# Fitting a minibinder to a charged face of a MerR-family regulator

This site on a MerR-family transcriptional regulator from Gammaproteobacteria posed a mixed chemical problem. Arginines and lysine lay beside tyrosines, threonines and leucines, so a binder had to cover nonpolar surface while leaving charged groups either a partner or access to water.

Target sequence: MTYSIGQLANAADTRVETIRYYERRGLMPEPPRANSGYRRYPRDAEQRLRFIRRAKRLGFTLKEIMALLRLQAGGERADIKAIAEDKLDEIETRLADLERMRVTLHDVNRRCSGRGPVTGCPIIETLNHEPKQHTQRDTDVCRDGNGL

Starting 63-residue minibinder: DERLAWYRRVKAKFRELVRRGASNEEIDNLLREVLREAEAFGDDDEIYDLAFDIFVEIDDYLN

Predicted starting complex, target first:
Amino acid sequence: MTYSIGQLANAADTRVETIRYYERRGLMPEPPRANSGYRRYPRDAEQRLRFIRRAKRLGFTLKEIMALLRLQAGGERADIKAIAEDKLDEIETRLADLERMRVTLHDVNRRCSGRGPVTGCPIIETLNHEPKQHTQRDTDVCRDGNGL
Amino acid sequence: DERLAWYRRVKAKFRELVRRGASNEEIDNLLREVLREAEAFGDDDEIYDLAFDIFVEIDDYLN
């Protein structure tokens, strides 16, 4: 059984324009045409669309997904694992950055009264200056000259 | 830069369509516009990655 492009879009919970974009970028092979001249997608096309969507949700780029699809067709597990490990390292770095941002913003937000003019607002002052990474609670660190 | 400015404009158009309750046809028109505009940058991998992100975001919204 084969799909029209509209049937495939519905089956894979995606839009026709998305399928056409994937074809233009090489994520989807151009399907054979029926005698009518319309594209006819094989059943595994749905599976491929779902794979692409899942990989994008995990943060893989278009180039990385193309590499994964190529390796799936005839590569080695080690090469696939290397792509996944690089992505994991990126994710872990972003998690650490977000955690630092959360801690910083939570702290300055707690210290802002939410009243009065913006002059001296700790939220604005933190955004105007690059934060310094101090472990001051863990050591006796000389206070920087920020406004002394 | 020029690529991020384009990306932000497309995202703003999409958010406005969502706010107005735009039809599927209007959203499909945006997707066609995005494809055409991405092609205008030439064979630019960064633009195509940004377009890919937009298409996935729209699919997530609709499904």

All structures and outcomes here were computed, and none was confirmed by experiment. Each step edited the best design so far, called the baseline, and was compared with it.

## Step 1: Asn24 and Leu62

With tryptophan in place of Asn24 and tyrosine in place of Leu62, the binder's predicted binding seemed unchanged. Its Asn24, in helix 2, had grazed target Arg15, while its Leu62, in helix 3, had packed against that arginine. The variant could not be placed confidently, and neither edit was kept.

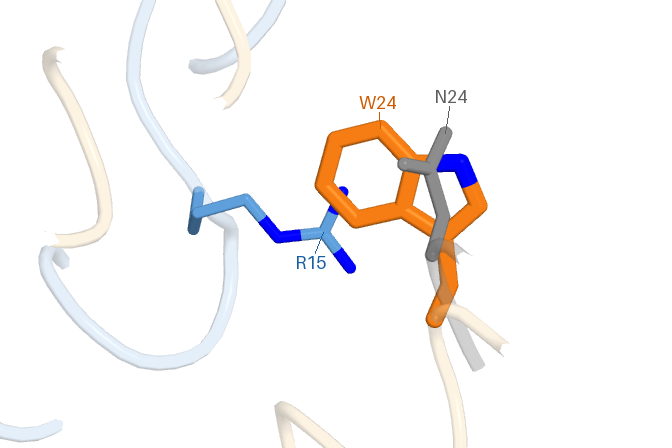
Tryptophan in place of binder Asn24 near target Arg15, with the old side chain gray, the new one orange and the target residue blue. In every panel, a dashed line is a polar contact in that particular model; only those that persist from model to model count as bonds in the text.

## Step 2: Glu39

Leucine in place of Glu39 yielded a binder predicted to grip less firmly than the baseline. This helix 2 glutamate had lain against target Arg24 and formed a salt bridge with it. Leucine cannot pair with a charge, which may explain the loss, although its pose was uncertain. The edit was dropped.

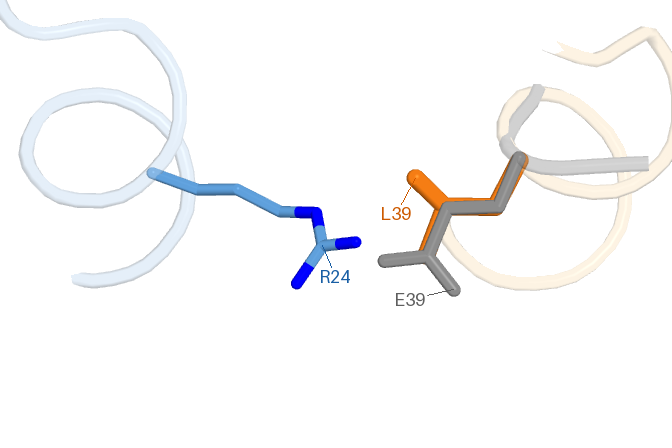
Leucine in place of binder Glu39, beside target Arg24.

## Step 3: Glu39 and Phe52

For glutamine in place of Glu39 and tyrosine in place of Phe52, predicted binding was lower. Binder Phe52, in helix 3, had nestled among target Tyr21, Tyr22, Ile52, Lys56, Leu62 and Ile65. Tyrosine added a hydroxyl that this largely nonpolar patch might not suit, while glutamine removed the charge facing target Arg24. Either could have been responsible. No reliable pose emerged, and the baseline stood.

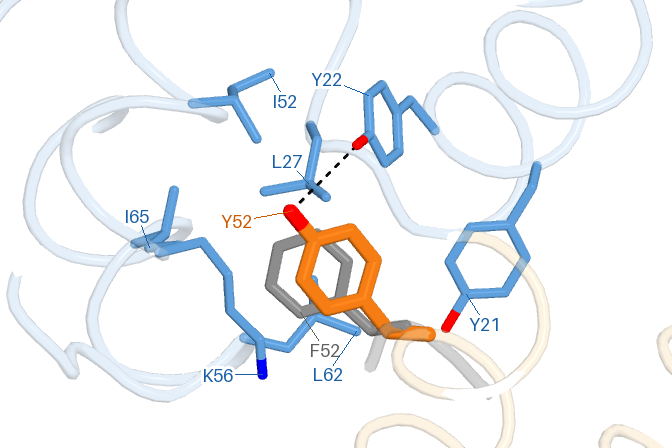
Tyrosine in place of binder Phe52, among target residues including Tyr21, Tyr22 and Leu62.

## Step 4: Phe52 and Asn63

Tyrosine in place of Phe52, now with lysine in place of Asn63, seemed to hurt predicted binding. The binder's terminal Asn63 had touched target Asp13 and hydrogen-bonded to its backbone. The new contacts were unresolved. A second loss cast suspicion on the tyrosine without isolating it, and both edits were discarded.

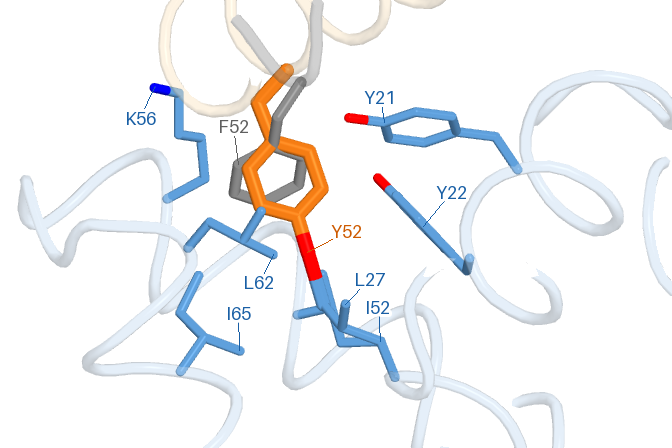
Tyrosine in place of binder Phe52, with target residues including Tyr22, Ile52 and Lys56.

## Step 5: Leu31 and Asp59

Histidine in place of Leu31 and leucine in place of Asp59 gave a weaker predicted grip. Binder Leu31, in helix 2, had rested on target Arg15 and Glu17. Binder Asp59, in helix 3, had hydrogen-bonded to target Thr14, Thr18 and the backbone of Arg15. A leucine side chain cannot make those bonds, but paired edits and an uncertain pose left the cause open. Neither was kept.

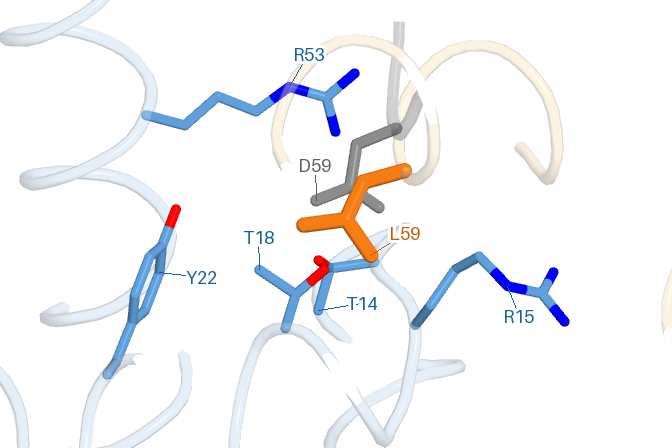
Leucine in place of binder Asp59, laid onto the earlier design's pose near target Thr14, Arg15 and Thr18.

## Step 6: Asp49 and Phe55

For tryptophans in place of both Asp49 and Phe55, computed binding was lower. In binder helix 3, Asp49 had hydrogen-bonded to the backbone of target Leu62, and Phe55 had leaned on target Tyr21. The bulky rings may have crowded the interface or cost that bond, though no dependable pose showed this. The baseline remained.

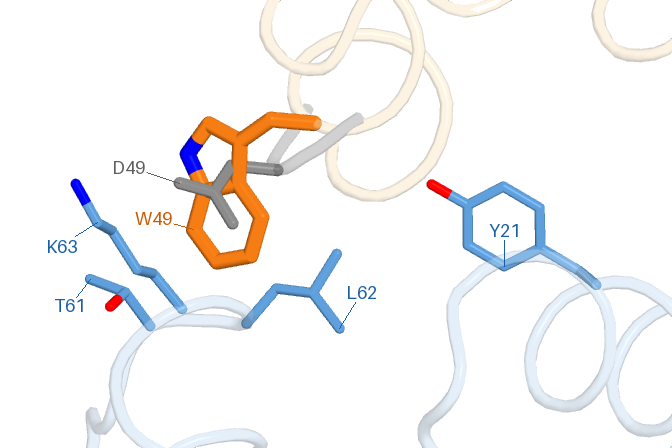
Tryptophan in place of binder Asp49, near target Tyr21, Thr61, Leu62 and Lys63.

## Step 7: Tyr48

Arginine in place of Tyr48 seemed neutral for predicted binding. This helix 3 tyrosine had packed against target Tyr21 and Arg25, with a backbone hydrogen bond to the former. Adding positive charge near an arginine might have been costly, and the uncertain pose did not explain the tolerance. The edit was not adopted.

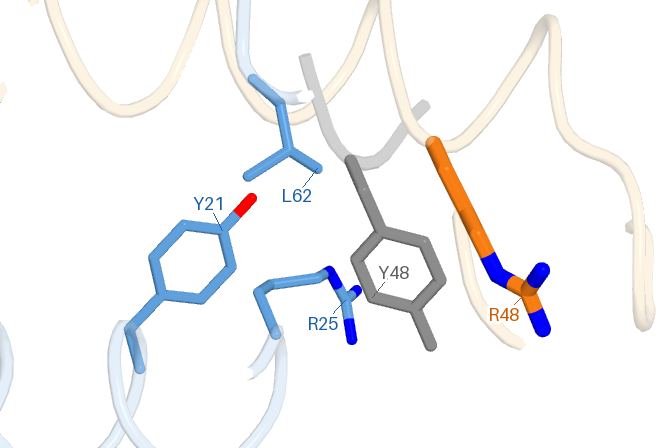
Arginine in place of binder Tyr48, near target Tyr21, Arg25 and Leu62.

## Step 8: Asp59 and Asp60

Threonine in place of Asp59 and tyrosine in place of Asp60 yielded a binder expected to grip about as firmly. Binder Asp60, late in helix 3, had formed a salt bridge with target Arg57. Threonine might have preserved some hydrogen bonding to the target's threonines, but its placement was unclear. Neither acid appeared indispensable, and the baseline stayed.

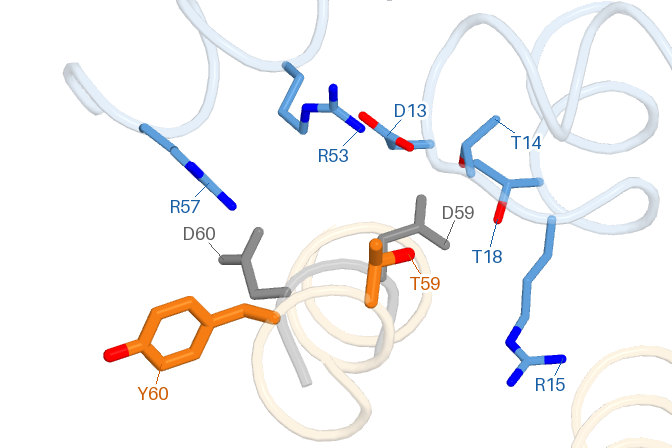
Threonine and tyrosine in place of binder Asp59 and Asp60, near target Thr14, Thr18, Arg53 and Arg57.

## Step 9: Tyr48 and Phe52

For alanine in place of Tyr48 and isoleucine in place of Phe52, predicted binding was much higher. The alanine still touched target Tyr21 and Arg25, without the backbone hydrogen bond. The isoleucine kept target Tyr21, Tyr22 and Lys56 but gave up target Ile52, Leu62 and Ile65.

Elsewhere, binder Asp49 gained a salt bridge and a backbone hydrogen bond with target Lys56, and binder Leu35 reached target Glu17. Losses included the bridge from binder Asp45 to target Lys63 and the hydrogen bond from binder Asp59 to target Thr14. Smaller side chains plausibly let helix 3 seat better, though neither edit could be credited alone. Both entered the baseline.

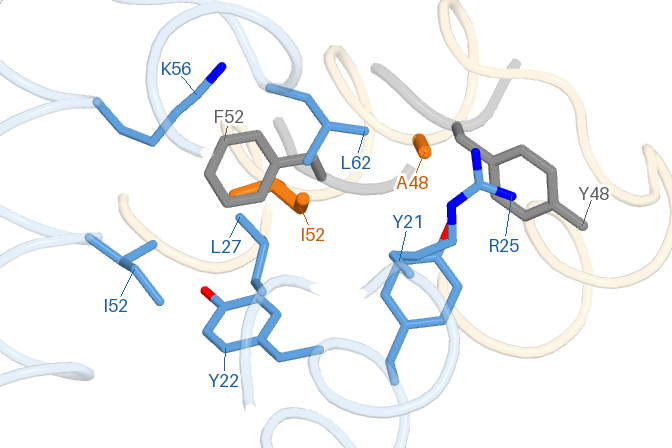
Alanine and isoleucine in place of binder Tyr48 and Phe52, near target Tyr21, Tyr22, Arg25 and Lys56.

## Step 10: Leu31 and Asn63

Asparagine in place of Leu31 and isoleucine in place of Asn63 seemed to leave modelled binding unchanged. The leucine had packed against target Arg15, whereas asparagine only brushed target Arg15, Glu17 and Thr18. At the binder's end, isoleucine still touched target Asp13 but lost the hydrogen bond. These contacts appeared to matter little, and neither edit was retained.

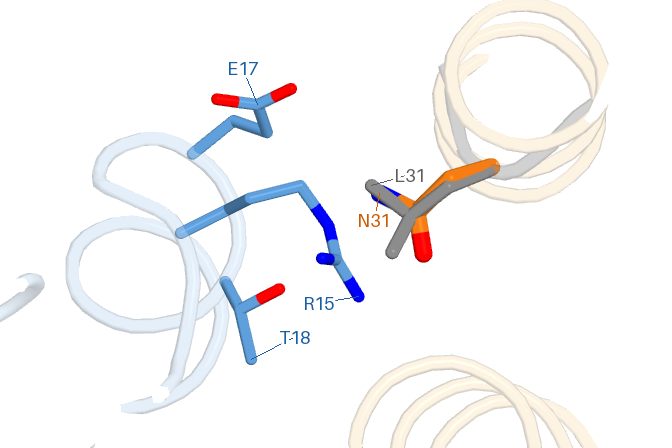
Asparagine in place of binder Leu31, near target Arg15, Glu17 and Thr18.

## Step 11: Ile47

Threonine in place of Ile47 yielded a binder predicted to grip far less firmly. Neither residue at this helix 3 position made steady target contact, yet binder Glu39 lost its packing against target Arg24, and binder Asp60 lost a salt bridge to target Arg53. Isoleucine may have braced the binder's own helices in a way the smaller, polar threonine could not. It stayed.

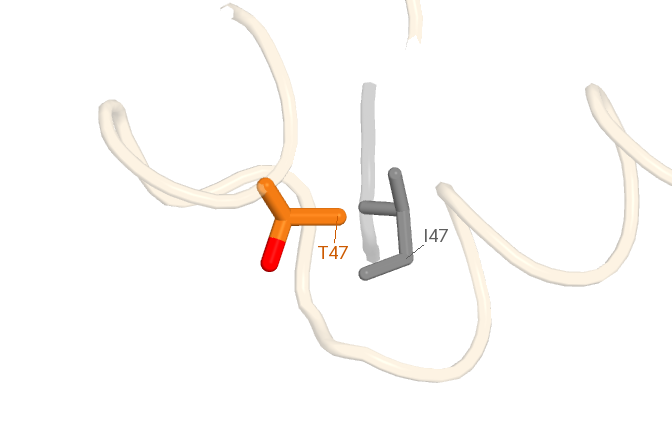
Threonine in place of binder Ile47, with no target residue close enough to be drawn.

## Step 12: Asp43

For glutamine in place of Asp43, predicted binding was steady. This loop aspartate had formed a salt bridge with target Arg25, which glutamine scarcely reached, and binder Glu39 stopped packing against target Arg24. Binder Asp45, another partner of that Arg25, may have made the lost bridge expendable. The baseline was unchanged.

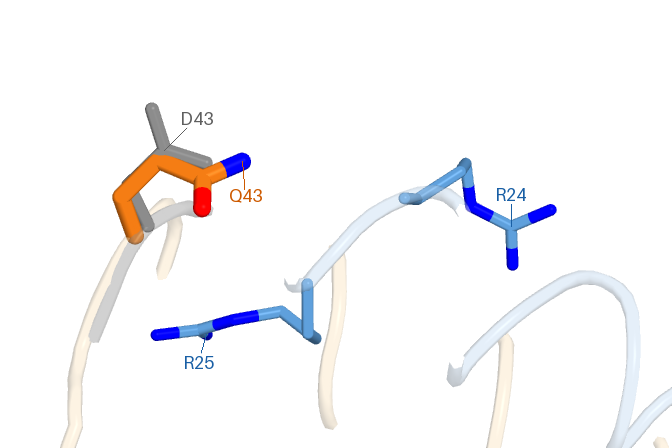
Glutamine in place of binder Asp43, near target Arg24 and Arg25.

## Step 13: Ala48 and Asp49

Tryptophan in place of Ala48 and glutamate in place of Asp49 seemed to hurt predicted binding badly. The alanine had sat against target Tyr21 and Arg25, while the aspartate had engaged target Lys56, Thr61 and Leu62. Renewed bulk or a longer acid could have spoiled that fit, but no trustworthy pose distinguished them. Both edits were dropped.

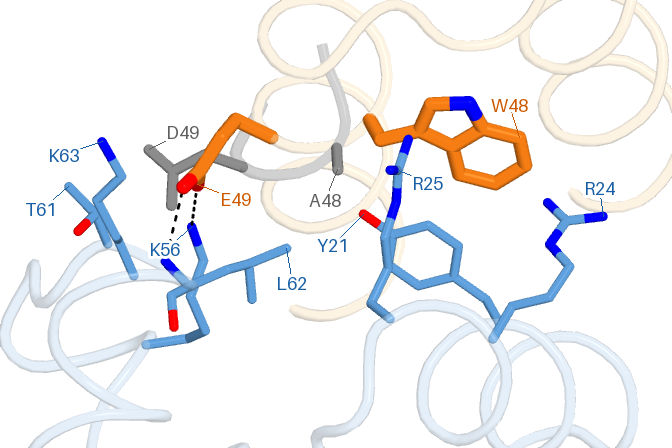
Tryptophan and glutamate in place of binder Ala48 and Asp49, near target Tyr21, Arg25, Lys56 and Leu62.

## Step 14: Asp28 and Glu39

Lysines in place of Asp28 and Glu39 gave a far weaker predicted grip. These helix 2 acids had paired with target Arg15 and Arg24, respectively. Reversing their charges probably turned attraction into repulsion, although the new arrangement was uncertain and each edit's share unknown. The baseline stood.

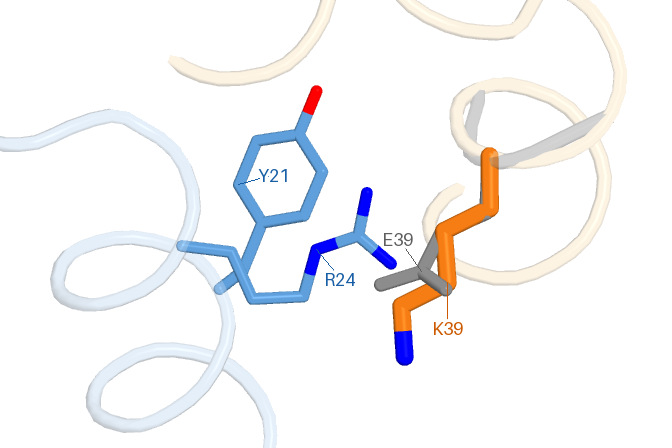
Lysine in place of binder Glu39, laid onto the earlier design's pose near target Tyr21 and Arg24.

## Step 15: Asp28

For tryptophan in place of Asp28, predicted binding was higher. The salt bridge to target Arg15 gave way to packing against it, plausibly because a broad indole ring suits arginine's flat, charged end. Binder Asp59 regained its hydrogen bond to target Thr14. The gain came even though binder Arg32 now lay near the like-charged target Arg15, and binder Glu39 lost its packing against target Arg24. The tryptophan joined the baseline.

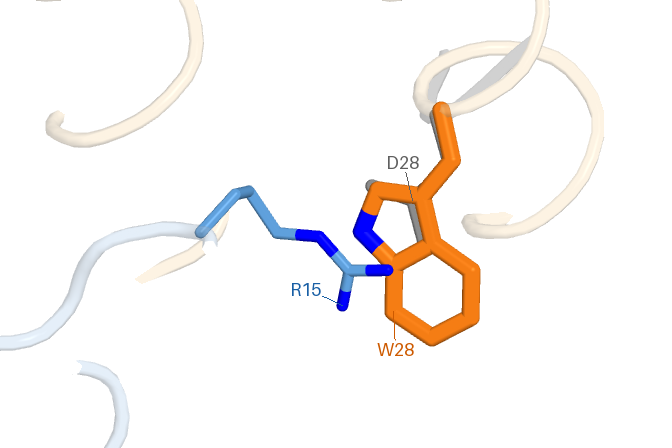
Tryptophan in place of binder Asp28, beside target Arg15.

## Step 16: Leu35

Glutamate in place of Leu35 seemed to weaken predicted binding sharply. This helix 2 leucine had covered target Glu17 and Tyr21, whereas glutamate formed a salt bridge with target Arg24. Neither that bridge nor added packing by binder Leu31, Ala51 and Leu62 compensated, suggesting that nonpolar cover here was worth more. The edit was discarded.

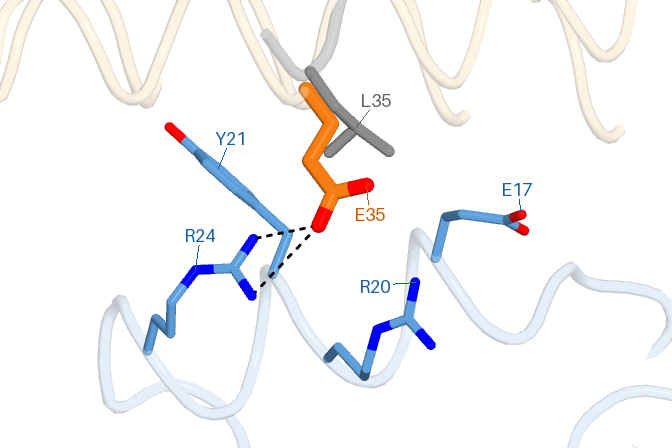
Glutamate in place of binder Leu35, near target Glu17, Arg20, Tyr21 and Arg24.

## Step 17: Ala51

Aspartate in place of Ala51 yielded a binder expected to grip much less firmly. This helix 3 alanine had only skimmed target Tyr21. The variant's pose was unresolved, but a carboxylate in that space may have lacked both room and water. Alanine was retained.

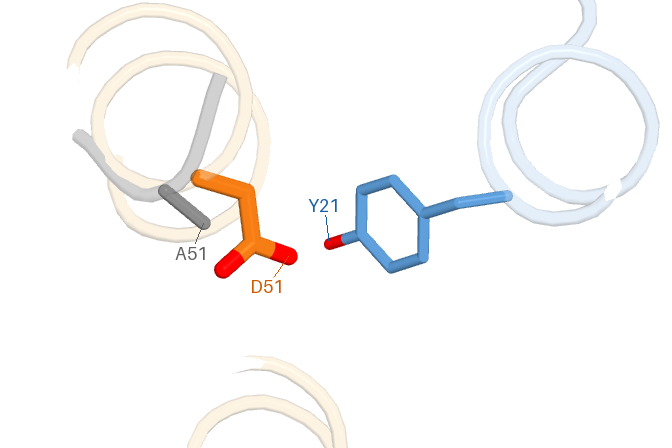
Aspartate in place of binder Ala51, laid onto the earlier design's pose beside target Tyr21.

## Step 18: Phe55 and Asp59

For leucine in place of Phe55 and glutamate in place of Asp59, computed binding held steady. Leucine hardly reached target Thr18 and Tyr21, which the ring had covered, and binder Leu31 and Ala48 also lost packing. Glutamate kept the hydrogen bond to target Thr14, added one to target Thr18 and formed a salt bridge with target Arg53. Gains and losses may have cancelled, and neither edit was kept.

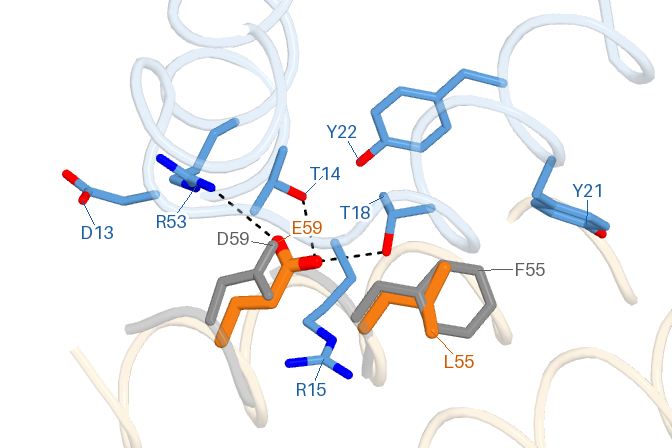
Leucine and glutamate in place of binder Phe55 and Asp59, near target Thr14, Thr18, Tyr21 and Arg53.

## Step 19: Asp60

Glutamate in place of Asp60 seemed neutral for predicted binding. The aspartate had bridged target Arg53 and Arg57, while the longer acid paired with and lay against the latter alone. Binder Asp59 also lost its backbone hydrogen bond to target Arg53. The new packing perhaps offset these losses, and the baseline stayed.

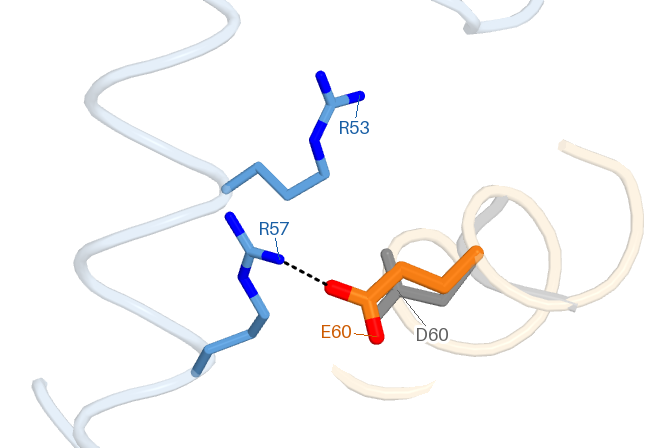
Glutamate in place of binder Asp60, near target Arg53 and Arg57.

## The final design

The best design carried Trp28, Ala48 and Ile52. It was predicted to bind far better than the starting design, with a confidently modelled interface.

Final sequence: DERLAWYRRVKAKFRELVRRGASNEEIWNLLREVLREAEAFGDDDEIADLAIDIFVEIDDYLN

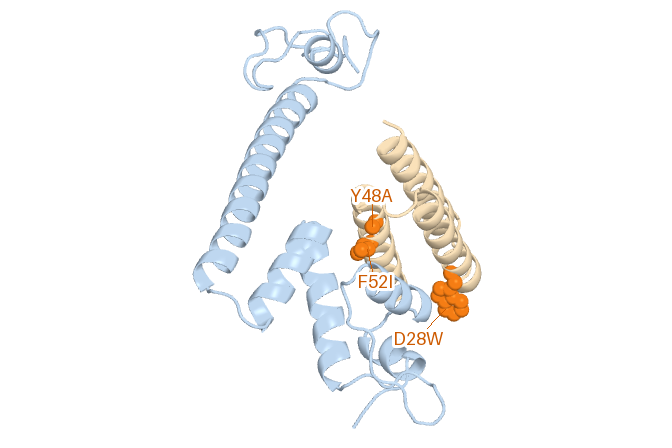
The final complex, with the target pale blue, the binder pale orange and the side chains that differ from the start as orange spheres.

## What this target wants

The predictions favored compact, nonpolar side chains around target Tyr21: the binder's Ala48 and Ile52 as a pair, with Leu35 and Ala51 alongside and Phe55 adding cover. They also preferred tryptophan to aspartate at binder position 28, against target Arg15, and isoleucine to threonine at binder position 47, away from direct contact.

Around that patch, the best model used binder acids: Glu39 against target Arg24, and Asp49 and Asp53 against target Lys56. Every variant that changed binder Glu39 or Asp49 fared worse, though only Glu39 was edited alone. Binder positions 43, 59 and 60 accepted other side chains with polar groups.

The predictions argued against acids at binder positions 35 and 51, despite the target's positive charge. They also disfavored combinations that put lysines at binder positions 28 and 39, tryptophan at 48 or 49, or tyrosine at 52.